# Minibinder design against GrlR

The target is the T3SS negative regulator GrlR from Propionispira.

Target sequence: MEKSLWSVDFHSHDLSFGSGIVAFIENTVVGGDLSFYYVGTYSEKNDELSATVTITQFSPGISVFGQLKECTVIITGKRENSKISFSGYVDQHPELEVVAYMEKLTNI

Starting binder: HIKGENAFARQRLLEDYKELYKILKKVLESGKENYSVVKIVAENFFSLTADFYDENEDIDERLEKLEKMPYDEQVRVMLEKLEENIEILEQ

The two are predicted to dock like this:
Amino acid sequence: MEKSLWSVDFHSHDLSFGSGIVAFIENTVVGGDLSFYYVGTYSEKNDELSATVTITQFSPGISVFGQLKECTVIITGKRENSKISFSGYVDQHPELEVVAYMEKLTNI
Amino acid sequence: HIKGENAFARQRLLEDYKELYKILKKVLESGKENYSVVKIVAENFFSLTADFYDENEDIDERLEKLEKMPYDEQVRVMLEKLEENIEILEQ
């Protein structure tokens, strides 16, 4: 996947709960929003993406992860041109699900 | 260990309360019961409030008390709490 910067919009139960910025740099994915930062690895095969991302709270803010300050999310997604749809769950709490929609902002 | 007394932290909390309020209003406008979203709103309200005012709150206990109420009462209580706290911060 090309080195690139993307917007991300987080959803839970069909409602939007916030947005952030994500960068794909080789096999690393990094990003953040006002309250959380994300660091992980990803792989891509035929427009399907898989990622393992650790999400850590650094500032108070709205969360869909309950009271967890840090969690690892297992994510799968499908890319269609400049858009990606992700779904995932928290590794040790699979009942905590997340959906994310991403749009490319720029190449790096 | 930062207390929520500075103007930036106050403005951030105000914006978060307004977002929670907007989310809850969307649930009402849908005309459908959504216990999961009400729980998300409530949990965030209690957590953000406790963090800002440096309060030691048992959030799970507060959620349990809320969840025992009929759905319409849960929504009304949370809207009232959000409205009151928004008003406090806007003064």

All structures and binding changes here are computed predictions, and none has been checked by measurement.

## 1. L20F

Leu20, in the binder's first helix, rests against the target's Ile62. The L20F variant is predicted to perform far worse than the running best, here the starting design. No reliable bound arrangement emerges, perhaps because a rigid aromatic ring cannot fit where leucine does.

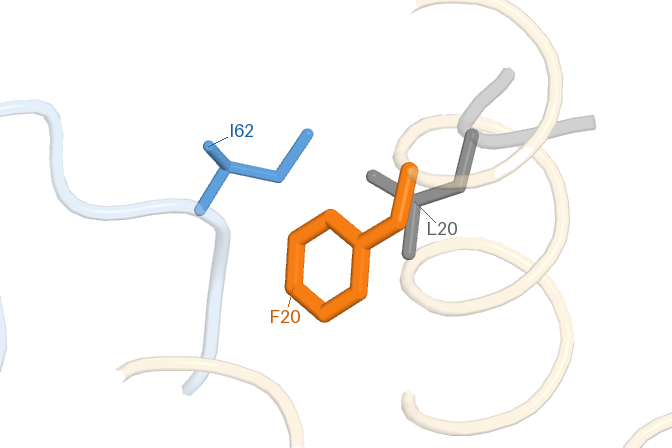
L20F beside the target's Ile62, with the old side chain gray, the new one orange and target residues blue. Here and below, any dashes link polar atoms that lie close in one sampled model; the discussion ignores those that don't recur across predictions.

## 2. N34S + I59T

The binder's loop residue Asn34 grazes the target's His13, while Ile59, in the third helix, leans on the target's Gln67. N34S + I59T is expected to loosen binding relative to the running best. Ser34 makes no lasting contact, Thr59 only brushes Gln67, and the binder's Glu43 loses its hydrogen bond to Gln67. Weaker support for that glutamine may explain the decline, though neither change is isolated.

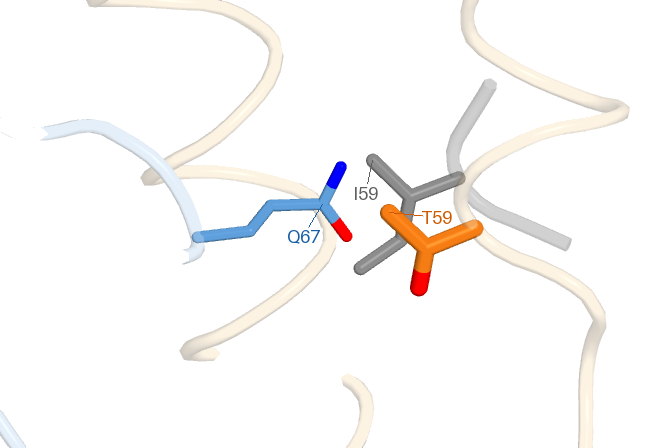
I59T beside the target's Gln67.

## 3. N44M

Asn44, in the binder's second helix, touches the target's Ile62 and hydrogen-bonds to the Ser63 backbone. The N44M variant is computed to bind far less avidly than the running best. Its placement is uncertain. Methionine is longer and lacks the amide, so it probably leaves that backbone without a partner.

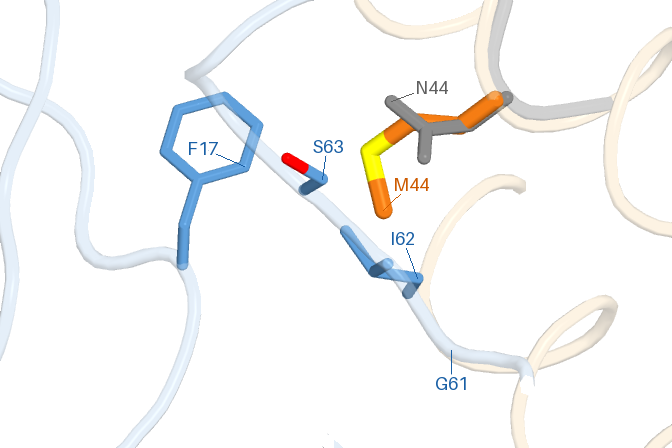
N44M, overlaid on the earlier pose, with the target's Phe17, Gly61, Ile62 and Ser63.

## 4. R12T + L20Q

Arg12, in the first helix, contacts the target's Leu34 and hydrogen-bonds to Ser35 and the Pro60 backbone; the binder's Leu20 meets Ile62. The variant is predicted to fare much worse than the running best. It finds no dependable binding mode. Threonine lacks arginine's reach and glutamine puts a polar group against a hydrophobic residue, so either could be responsible.

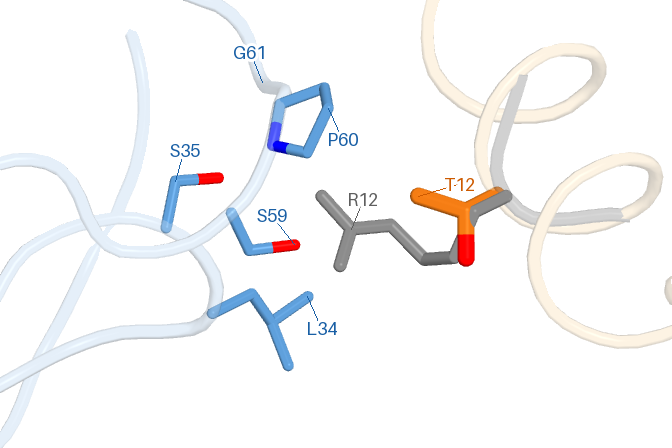
R12T, overlaid on the earlier pose, near the target's Leu34, Ser35 and Pro60.

## 5. R12K + E43D

The binder's Arg12 reaches the target's Leu34, Ser35 and Pro60. Glu43, in the second helix, lies against the target's Gly66 and Gln67, hydrogen-bonding to the latter. Together the changes make predicted binding neither tighter nor looser, and the running best stays. Lys12 keeps only Leu34, and Asp43 only Gly66. The lost hydrogen bonds carry no evident cost, which the contacts do not explain, although both charges are preserved.

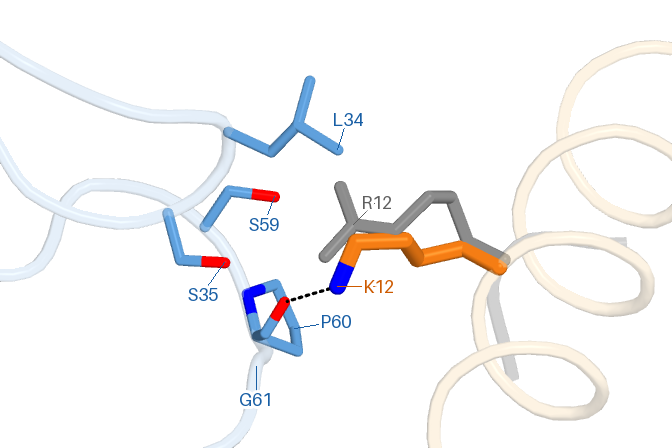
R12K near the target's Leu34, Ser35 and Pro60.

## 6. E19A + L48V

Glu19, in the first helix, touches the target's Ile62, and Leu48, in the second, covers the target's Pro60 and Gly61. This variant is expected to bind much less avidly than the running best. Ala19 hardly reaches Ile62, Val48 keeps only Gly61, and Glu43's hydrogen bond to Gln67 disappears. The binder's Arg12 gains a hydrogen bond to the Leu34 backbone and its Asp51 a salt bridge to Lys69, but these apparently cannot offset the losses.

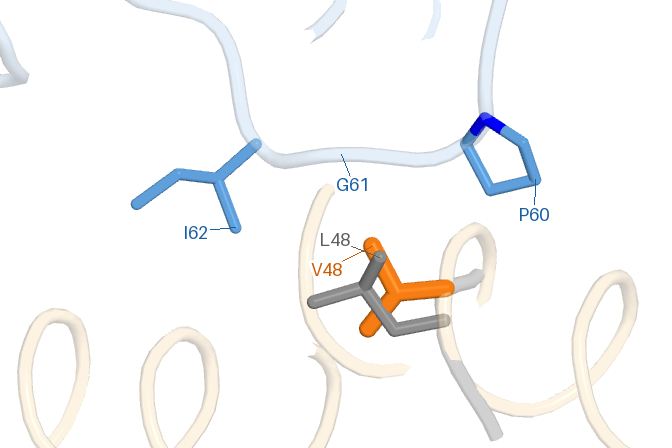
L48V beside the target's Pro60, Gly61 and Ile62.

## 7. D16F + L20W

Asp16 and Leu20, a turn apart in the first helix, both contact the target's Ile62. Modelled performance falls far below the running best. The complex cannot be placed with confidence. Crowding is plausible: tryptophan is larger still than the phenylalanine tried at position 20, and Phe16 cannot be judged separately.

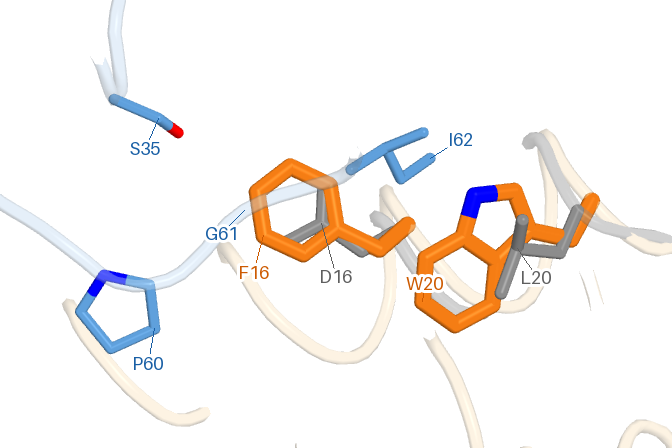
D16F + L20W, overlaid on the earlier pose, with the target's Ser35, Pro60, Gly61 and Ile62.

## 8. R12I + I59R

The binder's Arg12 engages the target's Leu34, Ser35 and Pro60, and its Ile59 supports Gln67. R12I + I59R is predicted to make a far looser binder than the running best. No convincing complex results. The swap removes a long, charged side chain at one site and a compact, hydrophobic one at the other, and either loss may matter.

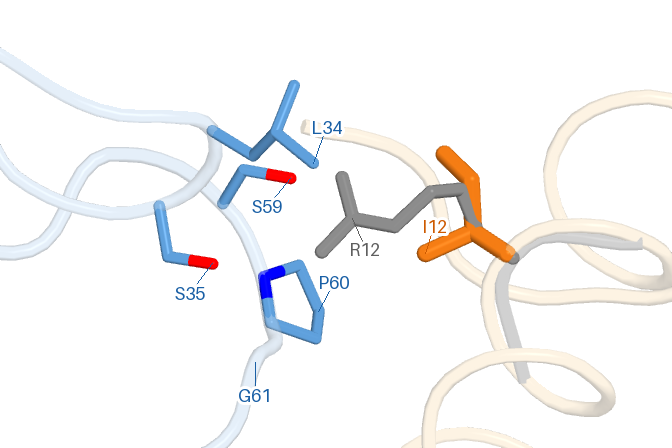
R12I, overlaid on the earlier pose, near the target's Leu34, Ser35 and Pro60.

## 9. R12M + N44Q

The binder's Arg12 and Asn44 hydrogen-bond to the target's backbone at Pro60 and Ser63, respectively. The variant is expected to bind far less avidly than the running best. Its orientation is unresolved. Methionine offers length without charge, while glutamine's extra carbon may push the amide out of position; their effects cannot be separated.

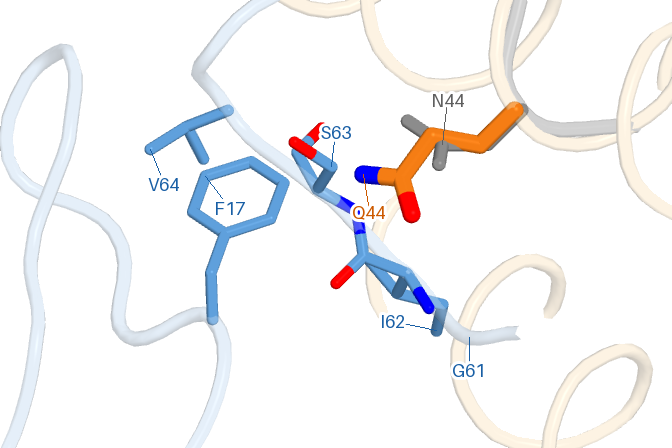
N44Q, overlaid on the earlier pose, near the target's Phe17, Ile62 and Ser63.

## 10. R12Y

The binder's Arg12, which spans the target's Leu34, Ser35 and Pro60, now changes alone. R12Y is predicted to perform far worse than the running best. There is no trustworthy bound structure. Of the replacements tried here, only lysine appears in a candidate that holds level, suggesting a preference for a long, flexible, positive side chain.

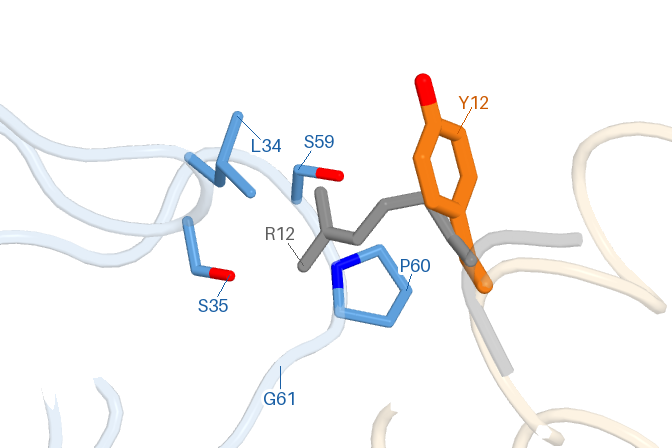
R12Y near the target's Leu34, Ser35 and Pro60.

## 11. K25M + D51E

Lys25, in the first helix, has no persistent target contact, and Asp51, in the second, just grazes the target's Pro60. K25M + D51E is computed to tighten binding, and this candidate becomes the running best. Met25 also stays clear of the target, while Glu51 settles against Pro60. Glutamate's added reach is a plausible explanation, but an indirect contribution from Met25 remains possible.

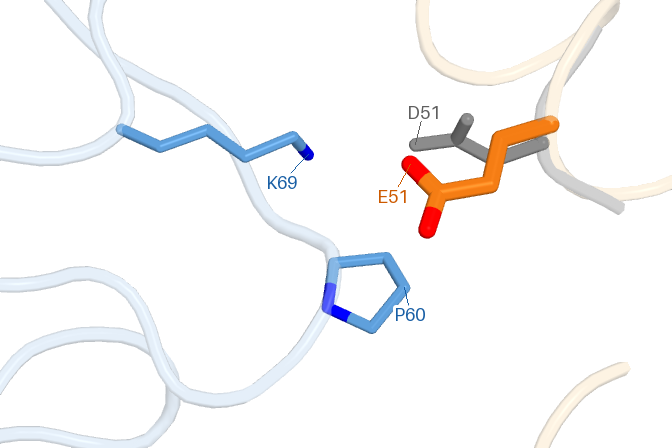
D51E with the target's Pro60 and Lys69.

## 12. I40M + L48R

In the second helix, Ile40 sits against the target's Phe17, and Leu48 against Pro60 and Gly61. The variant is expected to bind much less avidly than the running best. Met40 adds contact with His13, but Arg48 loses Gly61, and the binder's Glu43 no longer hydrogen-bonds to Gln67. The longer side chains may disturb how this helix seats, though neither is tested alone.

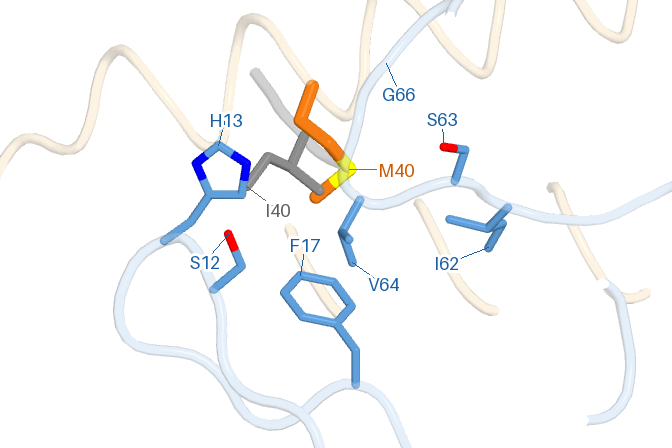
I40M near the target's His13, Phe17 and Ile62.

## 13. E19R

The binder's Glu19 borders the target's Ile62. E19R is predicted to perform on par with the running best and is not carried forward. Arg19 keeps that contact and adds a hydrogen bond to the target's Phe17 backbone, without evident benefit. Reaching Ile62 may matter more here than the sign of the charge.

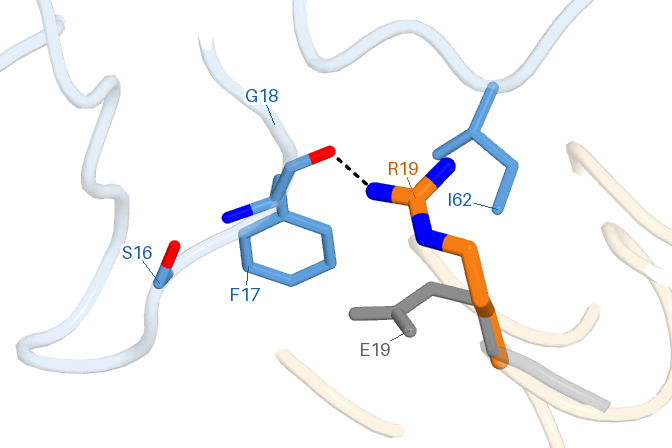
E19R with the target's Ser16, Phe17, Gly18 and Ile62.

## 14. D16L

The binder's Asp16 lies against the target's hydrophobic Ile62. D16L is expected to make a tighter binder and becomes the running best, retaining K25M + D51E. Leu16 covers both Gly61 and Ile62; the binder's Phe52 now meets Pro60, while its Leu48 gives up Gly61. Leucine probably buries this nonpolar surface without the cost of stripping water from a carboxylate.

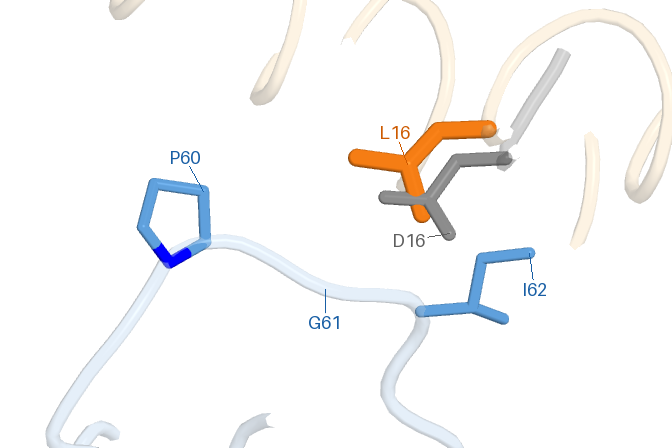
D16L beside the target's Pro60, Gly61 and Ile62.

## 15. E43D

The binder's Glu43 contacts the target's Gly66 and Gln67 and hydrogen-bonds to the glutamine. The E43D variant is predicted to bind less avidly than the running best. Asp43 keeps only Gly66, apparently too short to reach Gln67. The binder also loses the contacts of Lys26 with Leu15 and of Glu51 with Pro60. Since E43D alongside R12K was neutral in candidate 5, its cost seems to depend on the surrounding sequence.

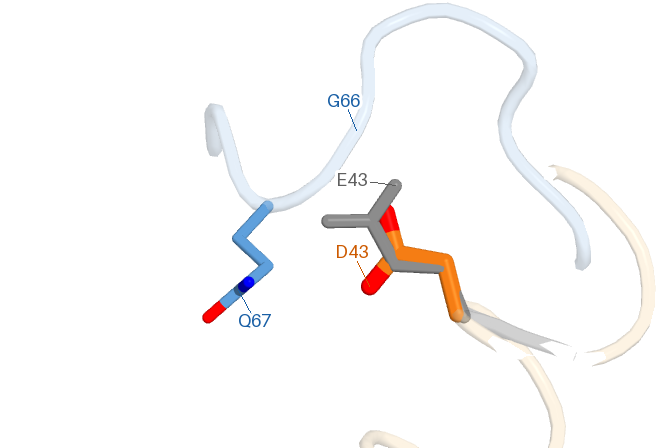
E43D beside the target's Gly66 and Gln67.

## 16. V37P + E51Q

In the second helix, Val37 nestles against the target's His13 and Leu15, and Glu51 against Pro60. The variant is predicted to perform far worse than the running best. No well-defined complex forms in the model. Proline may distort the helix, although losing the charge at position 51 could also contribute.

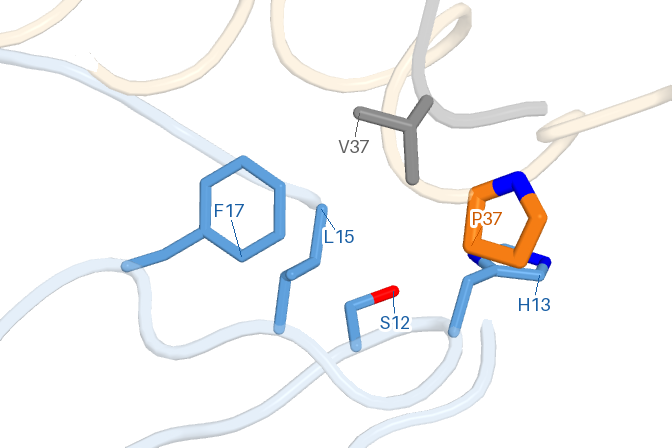
V37P, overlaid on the earlier pose, with the target's Ser12, His13, Leu15 and Phe17.

## The final design and what GrlR favors

The best design is candidate 14, carrying D16L + K25M + D51E. It is predicted to bind far better than the start, with a confidently modelled interface.

Final binder: HIKGENAFARQRLLELYKELYKILMKVLESGKENYSVVKIVAENFFSLTAEFYDENEDIDERLEKLEKMPYDEQVRVMLEKLEENIEILEQ

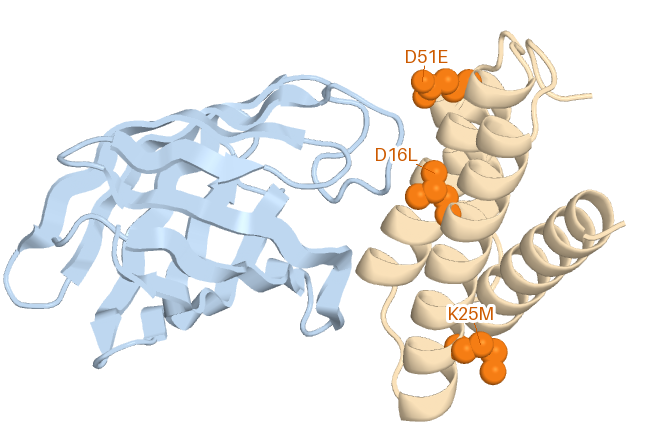
The final complex, with the target pale blue, the binder pale orange and the changed side chains as orange spheres.

The predictions favor close, mostly nonpolar coverage of the target's Pro60–Ile62 loop. That means leucine at binder positions 16 and 20, a long side chain of either charge at 19, and Glu51 and Phe52 against Pro60. The binder's Ile23, Lys26, Val37 and Ile40 cover the target's Leu15 and Phe17, and Ser36 hydrogen-bonds to His13, though none of these is tested alone.

Among polar contacts, the predictions favor the binder's Asn44 at the Ser63 backbone and Glu43 at Gln67, supported by Ile59 and Asp60. Arginine or lysine at 12 and leucine at 48 remain the safer choices, even though neither position is among the final design's main contacts.

The predictions disfavor aromatic rings at 12 or 20, longer side chains at 44 and, less certainly, shortened side chains at the interface or proline at 37. An added hydrogen bond or salt bridge does not by itself promise tighter predicted binding.